Scientist: How can an antibody grip a site where aromatic and aliphatic side chains on strands lie beside polar, charged loops? It has to cover the greasy parts without stranding the hydrogen-bonding groups. The target is a DUF6894 domain-containing protein from Microvirga, possibly just one domain of it.

Target sequence: MPRFYFAIQGLSVTEELGQIDLPNRTAAHDEALKAARAYRAALSRENMDPAHFAVVFDQRHRVVEVISFREV

Starting antibody Fv: VH: QVQLVQSGAEVKKPGASVKVSCKASGYTFTDGYMHWVRQAPGQGLEWMGWINPNSGDTNYAQKFQGRVTMTRDTSISTAYMELSRLRSDDTAVYYCARDRDGSSYLLSMLFAYWGQGTLVTVSS VL: DIQMTQSPSSLSASVGDRVTITCRASQSILELLNWYQQKPGKAPKLLIYAASKLESGVPSRFSGSGSGTDFTLTISSLQPEDFATYYCQQTFNTPFTFGQGTKVEIK

Predicted structure:
């Protein structure tokens, strides 16, 4: 099962969320979307603008998903 | 106090192989990736690949796939890069490099510490 | 592969000048860009990571900005020890590619 690496990337924030073995890129997209929604909710409680991205890397360090917080 | 000490300069003929070593000290060797980067005389920097010293897993730039082998010996905290079927355009300084913090995947892609470089000259 | 193009290739400036070096990626790399300084005969030294974050021990006259495809390294007041070649590097995708370098010479 392929391994995917998840991070939040923003102007003041780079945060690694961890790694997950998932069957395919579609599953990785769904997990990234969940992470983006949860993190954006935390930013909104602090009244901070969401200029952030959920980013997913594969095992060769290639970006396979980018989800803007503005899209969630 | 992190140090990366590389093996000495080498002169090779076309078709030969070279193996460069990089001995690490001042940190836990298996934490974080070891990268290899080369620089031809008067030219820019070119990433060759990495090895994860903990697992031995490697990731090579496509340009070097089939000619490069990266290995390590954890008992002596040493990484190795071997390049085979050498050509004159492989003449370069070869560097090992690593991140400051081995606990973070994303930070493993920061080249905070570098070896002194190893000149490999390939000539007829 | 992501191509990184630096501008200018070289420049001459006086001590105290503001120096600006640009780096352009062939596709968006978000903010996954590093800057390195290299002096003749030495290994590169990390200056800036994540486009704008200053590495520990690097003087505050160095700053980085940008996101997406266009990035800038600025030296606010050039010092004699800043004579070097500067490289950008993307870490968005392997292979990690460097710009061709910008040589900064002191007049």
């Amino acid at each position: 099962m392929p391994r995917f690496y998840f991070a939040i990337q923003g102007l003041s924030v780079t945060e690694e969320l961890g790694q997950i073995d998932l069957p395919n890129r579609t599953a990785a997209h769904d997990e990234a979307l969940k992470a983006a929604r949860a993190y954006r909710a935390a930013l909104s409680r602090e009244n901070m603008d969401p200029a952030h991205f959920a980013v997913v890397f594969d095992q060769r360090h290639r970006v396979v998903e980018v989800i803007s917080f503005r899209e969630v | 106090q992190v140090q990366l000490v590389q093996s000495g300069a080498e002169v090779k003929k076309p078709g030969a192989s070279v193996k460069v070593s990089c001995k690490a000290s001042g940190y836990t060797f298996t934490d974080g990736y070891m990268h290899w980067v080369r620089q031809a005389p008067g030219q820019g920097l070119e990433w060759m690949g990495w090895i994860n010293p903990n697992s031995g897993d490697t990731n090579y730039a496509q340009k070097f796939q089939g000619r490069v082998t990266m290995t390590r010996d954890t008992s002596i905290s040493t990484a190795y890069m071997e390049l085979s079927r050498l050509r004159s355009d492989d003449t370069a300084v070869y560097y090992c490099a690593r991140d400051r913090d081995g606990s973070s995947y994303l930070l493993s892609m920061l080249f905070a510490y570098w070896g002194q470089g190893t000149l490999v000259t390939v000539s007829s | 592969d992501i191509q990184m193009t630096q501008s200018p290739s070289s420049l001459s400036a006086s001590v105290g000048d503001r120096v600006t070096i640009t780096c352009r990626a062939s596709q968006s790399i978000l903010e996954l860009l590093n800057w390195y300084q290299q002096k003749p005969g030495k290994a590169p030294k990390l200056l800036i990571y994540a486009a704008s974050k200053l590495e520990s021990g690097v003087p505050s006259r160095f700053s980085g900005s940008g996101s997406g495809t266009d990035f800038t390294l600025t030296i606010s007041s050039l010092q004699p020890e800043d004579f070097a070649t500067y490289y950008c590097q993307q870490t968005f995708n392997t292979p990690f590619t460097f710009g061709q370098g910008t040589k900064v010479e002191i007049k």

Colleague: Every structure here is a model, and every verdict on binding is computed rather than measured. Numbering runs sequentially along each chain. At the start, heavy CDR-H3 lies against the target's Tyr5, Glu16 and Phe57, while CDR-H2 and light CDR-L3 meet the loop from Arg60 to Val63. Light CDR-L1 reaches Leu11, Phe53, Val55 and Phe57.

Scientist: What does light F96N, in CDR-L3, do?

Colleague: Predicted affinity falls sharply. Light Phe96 rests against the target's His61, and with asparagine the complex cannot be modelled reliably. A small amide probably cannot replace the ring's broad surface.

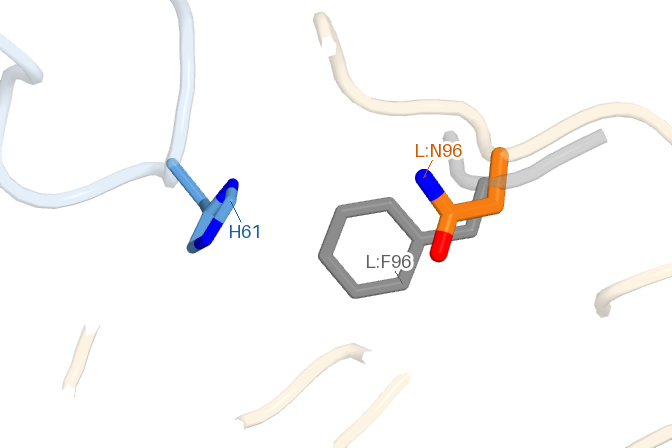
Light F96N beside target His61, with the old side chain gray, the new one orange and target residues blue. Only one of the repeated predictions is pictured each time, with dashes for its possible hydrogen bonds; the description keeps to bonds found in a majority of the models.

Scientist: And light L32W, in CDR-L1?

Colleague: It is predicted to bind better and becomes the best design so far. Leucine touches the target's Phe57. Tryptophan keeps that contact, reaches Val55 and hydrogen-bonds to Gln9. A ring with a polar group seems to suit this mixed patch, despite losses elsewhere, including heavy Met109's contact with target His61.

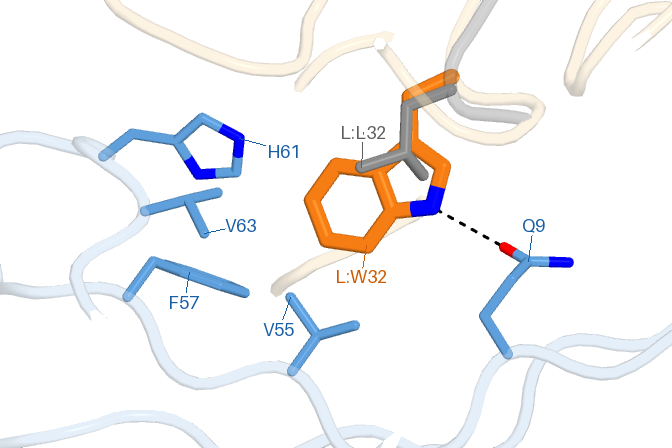
Light L32W with target Gln9, Val55 and Phe57.

Scientist: What about light E31W, next door?

Colleague: The calculation strongly disfavors it. In the best design so far, light Glu31 hydrogen-bonds to the target's Gln9 and the backbone of Ser12. Tryptophan yields no trustworthy pose, perhaps because it adds bulk and cannot accept those bonds.

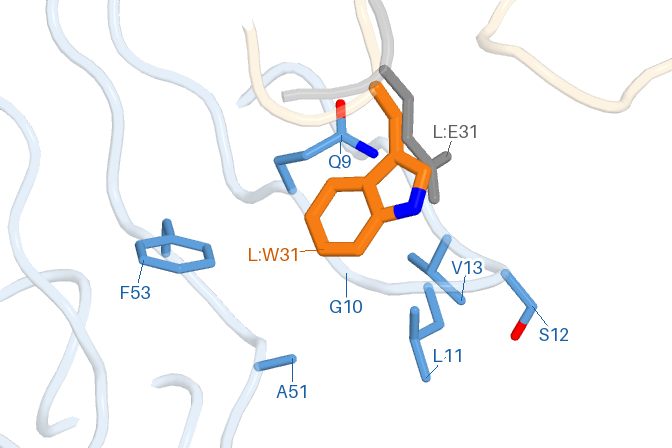
Light E31W with target Gln9, Leu11 and Ser12.

Scientist: The next step combines heavy S104G, light L30I and light T94K.

Colleague: That is a far poorer predicted binder, with no dependable structure. Heavy Ser104 normally hydrogen-bonds to target Glu16, light Leu30 touches Gln9 and Phe53, and light Thr94 bonds along the target's Arg60 to Arg62 loop. Glycine removes a hydroxyl and lysine brings positive charge near arginines, but no single mutation can be blamed.

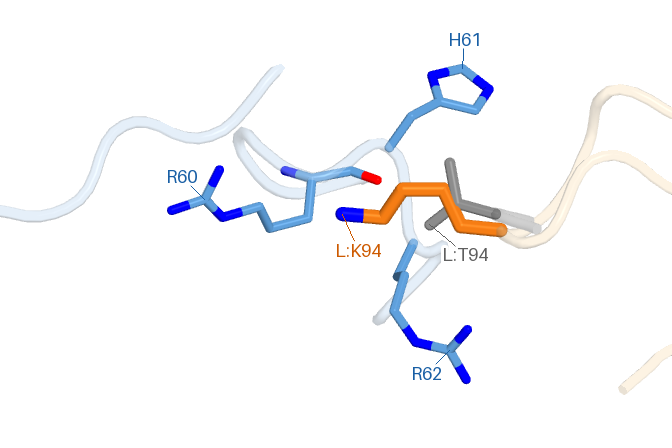
Light T94K, laid onto the earlier design's pose, with target Arg60, His61 and Arg62.

Scientist: How does light L30F fare alone?

Colleague: It is predicted to bind worse. Phenylalanine touches the same target residues as leucine, Gln9 and Phe53. Some contacts appear elsewhere, but light Glu31 and Lys53 lose their hydrogen bonds to the target's Ser12 backbone, and light Trp32 leaves Val55. The larger ring may displace its neighbors.

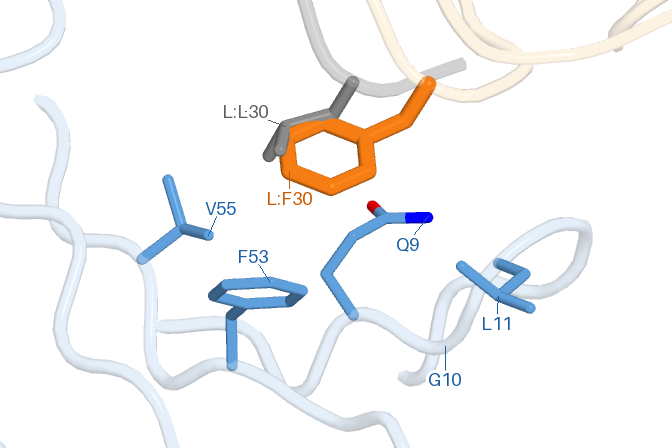
Light L30F with target Gln9 and Phe53.

Scientist: And heavy Y105K with light K53S and T94D?

Colleague: Predicted affinity falls steeply, and the binding arrangement becomes uncertain. Heavy Tyr105 spans the target's Tyr5, Glu16, Gly18 and Phe57, bonding to the backbone of Phe6 and Gly18. Its ring goes, along with light Lys53, which bonds to target Ser12, and light Thr94 on the arginine loop. Any of these losses could matter.

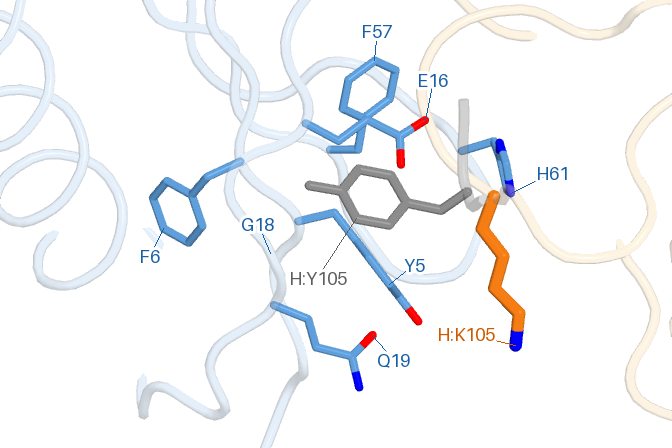
Heavy Y105K with target Tyr5, Glu16, Gly18 and Phe57.

Scientist: What happens with heavy N59Q, in CDR-H2?

Colleague: It is predicted to be strongly deleterious. Yet glutamine, one methylene longer, still lies against target Arg60 and bonds to its backbone, as asparagine does. The contacts do not explain this result.

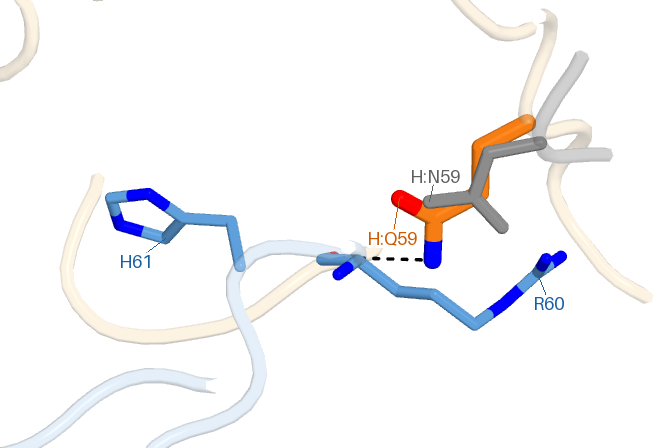
Heavy N59Q with target Arg60 and His61.

Scientist: And heavy N59G?

Colleague: It too is predicted to bind far worse. No convincing complex emerges, but glycine has no side chain to set against target Arg60, and it may also loosen the heavy chain locally.

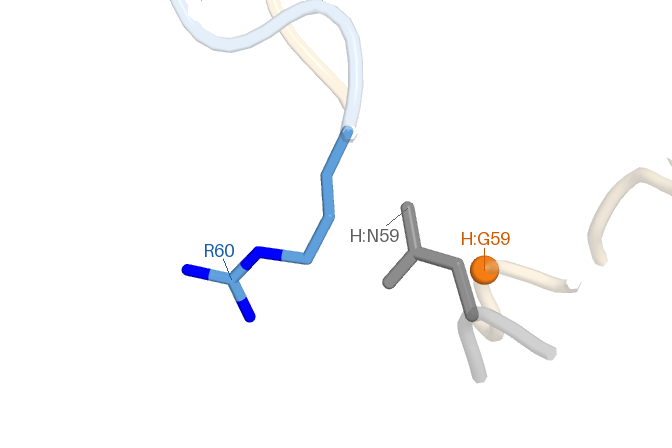
Heavy N59G with target Arg60.

Scientist: Take heavy W50Y and L106P together with light L30F.

Colleague: The combination is heavily disfavored by the calculation and has no settled pose. Heavy Trp50 covers target Arg60 and His61. Heavy Leu106 touches Thr14, Glu16 and Phe57, and its backbone bonds to Glu16. Proline lacks a backbone NH to donate, a plausible cost, but Trp50 also shrinks, and light L30F is already disfavored alone.

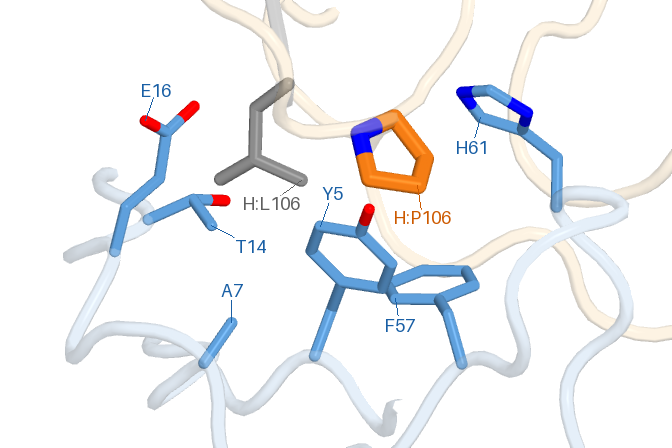
Heavy L106P with target Thr14, Glu16 and Phe57.

Scientist: What about light T94W by itself?

Colleague: Predicted affinity falls a long way. Light Thr94 nestles against target His61, its hydroxyl bonding to the Arg60 backbone and its main chain to His61 and Arg62. The variant cannot be placed with confidence; tryptophan is probably too large for such a close fit.

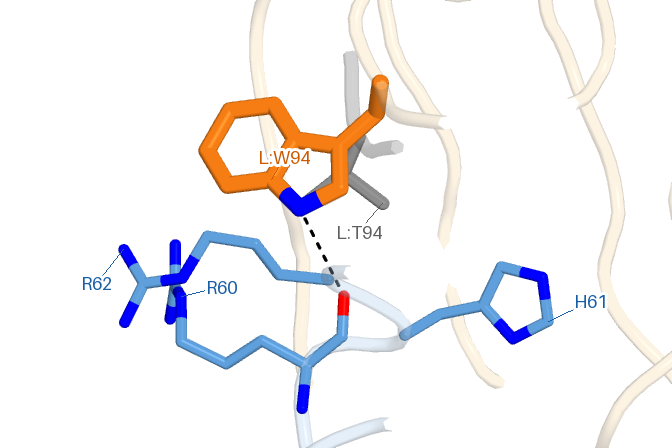
Light T94W with target Arg60, His61 and Arg62.

Scientist: Next come heavy N59L, Y105W and L106I.

Colleague: Together they are predicted to be roughly neutral, and they are not kept. Heavy Leu59 touches target Arg60 without the hydrogen bond, Trp105 meets Tyr5, Gln59 and His61 instead of Phe57, and Ile106 covers Tyr5, Glu16 and Phe57. Gains may offset losses. Asparagine's bond at heavy 59 is apparently dispensable in this combination.

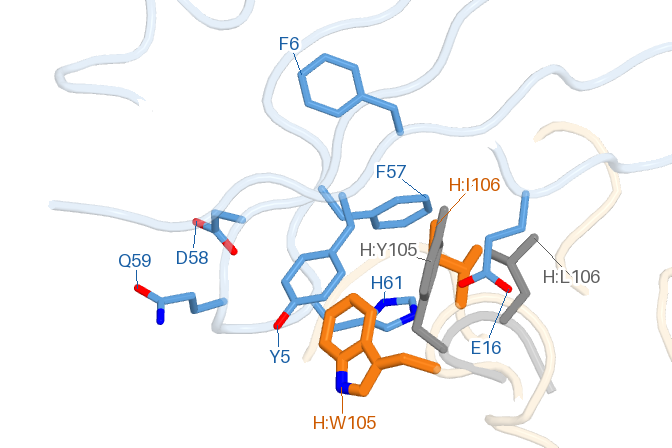
Heavy Y105W and L106I with target Tyr5, Glu16, Phe57, Gln59 and His61.

Scientist: How about light F96A?

Colleague: It makes a much poorer predicted binder, with no reliable model. A methyl group would likely leave a gap where phenylalanine meets target His61, so the trouble with asparagine is probably more than polarity.

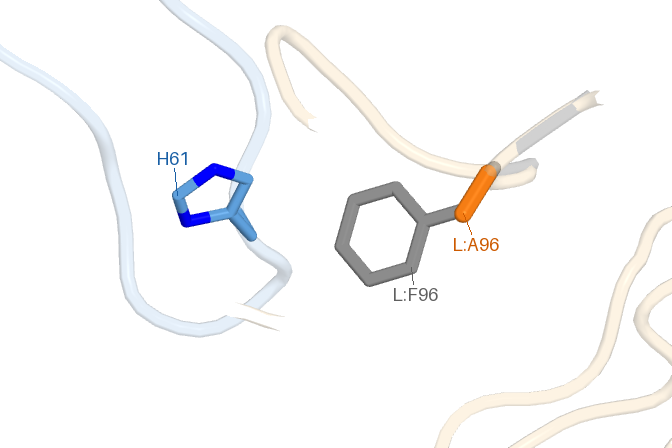
Light F96A, laid onto the earlier design's pose, with target His61.

Scientist: And light F92H, in the same loop?

Colleague: The calculation disfavors it by a wide margin. Light Phe92 leans on target Val63, a nonpolar contact. The histidine variant's pose is unresolved, but a smaller, polar ring would be expected to suit valine less well.

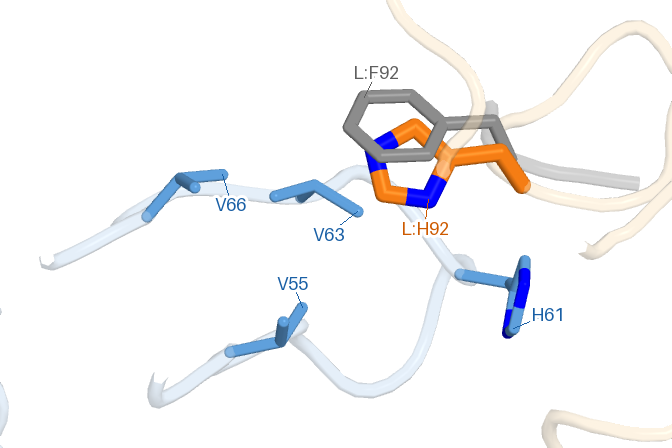
Light F92H, laid onto the earlier design's pose, with target Val55, Val63 and Val66.

Scientist: What do heavy T58D, heavy S104T and light E31Q do together?

Colleague: Predicted affinity rises, and all three join light Trp32 in the best design so far. Heavy Thr104 keeps serine's hydrogen bond to target Glu16 and adds close contact with it. Light Gln31 still bonds to Gln9, now also lies against it, and switches its other bond from the Ser12 backbone to that of Leu11. Heavy Thr58 only grazes Arg60, and aspartate makes no lasting target contact. Heavy Met109 also regains target His61. A snugger fit may explain the gain, but no mutation is isolated.

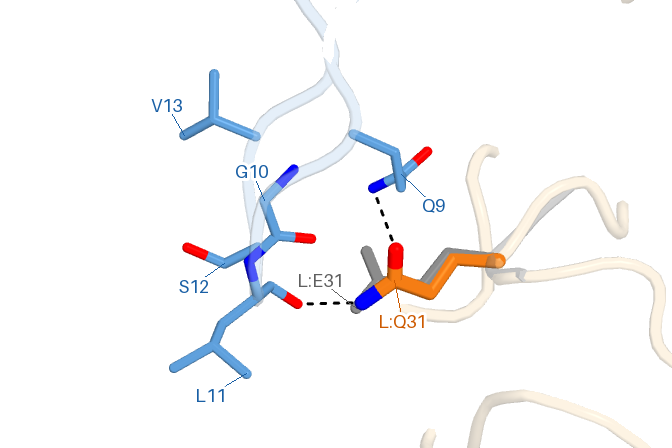
Light E31Q with target Gln9, Leu11 and Ser12.

Scientist: How does light F96M fare on that design?

Colleague: It is predicted to bind much worse, and its placement is uncertain. Methionine is sizeable and nonpolar, but flexible. Taken with asparagine and alanine, this suggests that target His61 needs a flat aromatic partner here.

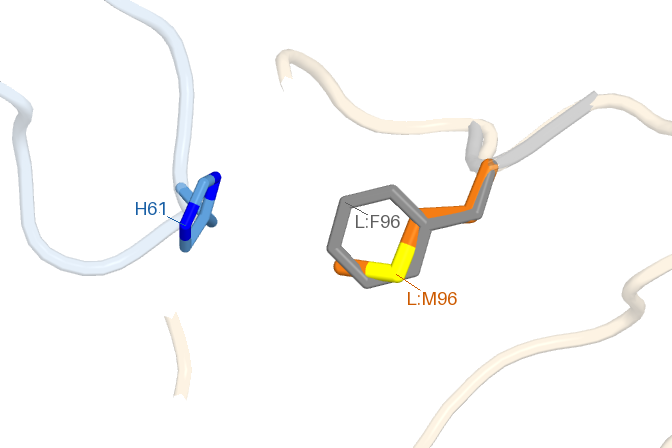
Light F96M, laid onto the earlier design's pose, with target His61.

Scientist: And light W32Y?

Colleague: This is a better predicted binder and becomes the best design so far. Tyrosine keeps the bond to target Gln9 and the contact with Phe57, giving up Val55 and His61 while fitting closer against Gln9. Light Gln31 gains contact with Leu11, and heavy Tyr105 trades its bonds to the target's Phe6 and Gly18 backbone for one to His61. The smaller ring may let its neighbors settle while still offering the polar group that leucine lacks.

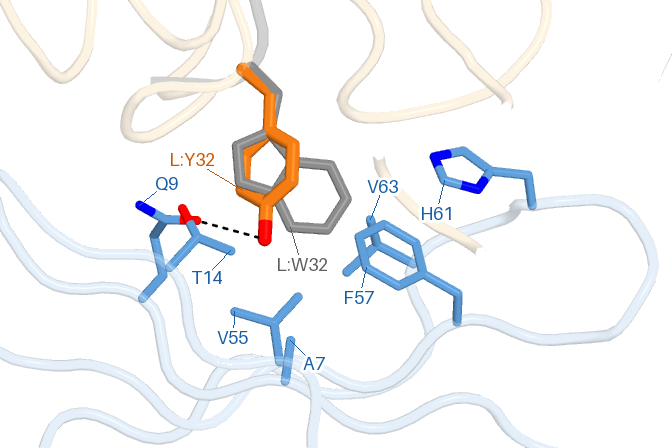
Light W32Y with target Gln9, Val55, Phe57 and His61.

Scientist: What does heavy Y105M do?

Colleague: The mutation is predicted to be severely deleterious. Methionine still touches target Tyr5 and His61, but loses Phe57 and the hydrogen bonds to Glu16 and His61. Heavy Leu106 also leaves Phe57, and light Thr91 loses its bond to His61. Since tryptophan is tolerated in a combination, a broad ring may matter more than tyrosine's particular bonds.

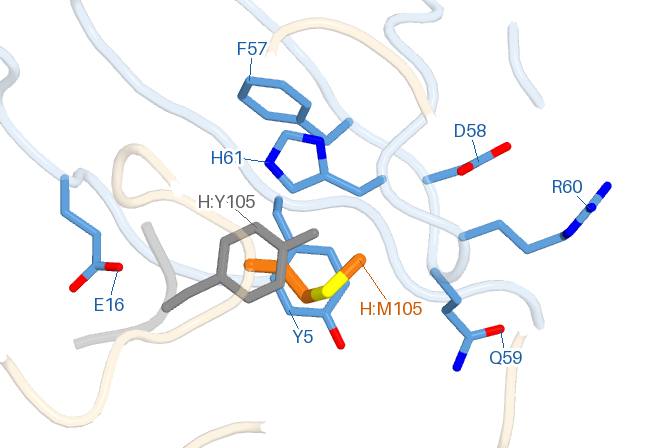
Heavy Y105M with target Tyr5, Glu16, Phe57 and His61.

Scientist: Which design is best overall?

Colleague: The one carrying heavy T58D and S104T with light E31Q and L32Y. It is predicted to bind far better than the start, and its interface is modelled with confidence.

Final sequences: VH: QVQLVQSGAEVKKPGASVKVSCKASGYTFTDGYMHWVRQAPGQGLEWMGWINPNSGDDNYAQKFQGRVTMTRDTSISTAYMELSRLRSDDTAVYYCARDRDGSTYLLSMLFAYWGQGTLVTVSS VL: DIQMTQSPSSLSASVGDRVTITCRASQSILQYLNWYQQKPGKAPKLLIYAASKLESGVPSRFSGSGSGTDFTLTISSLQPEDFATYYCQQTFNTPFTFGQGTKVEIK

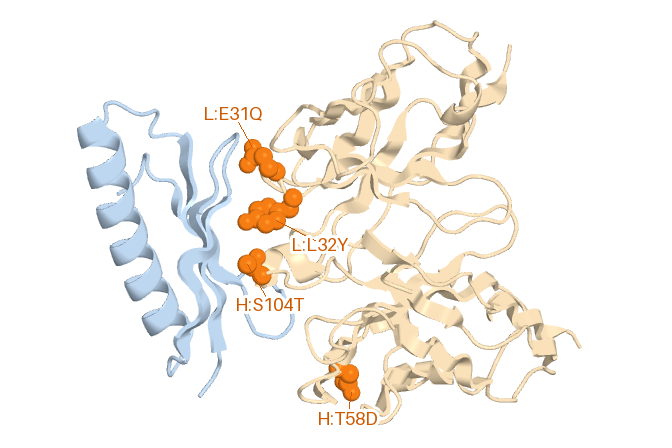
The whole final complex, with the target pale blue, the binder pale orange and side chains that differ from the start as orange spheres.

Scientist: So what does this target want from a binder?

Colleague: The predictions favor aromatic rings around the target's His61: light Phe96 and heavy Tyr105, with heavy Trp50 alongside, though that one is never changed alone. Along the same target loop, they favor compact light Thr94 by the backbone and nonpolar light Phe92 against Val63. Heavy Asn59 beside Arg60 fares better than glutamine or glycine, although leucine passes in combination.

Between target Gln9 and Phe57, they favor a hydrogen-bonding ring at light 32, tyrosine over tryptophan. Beside it go a modest polar side chain at light 31 and leucine at light 30. The favored design meets target Glu16 with a small hydroxyl side chain at heavy 104 and the backbone of heavy 105 and 106, with an aliphatic side chain at 106 covering Phe57.

The calculations argue against extra bulk at light 30, 31 and 94, a polar ring at light 92, and giving up the aromatic ring at light 96 or heavy 105.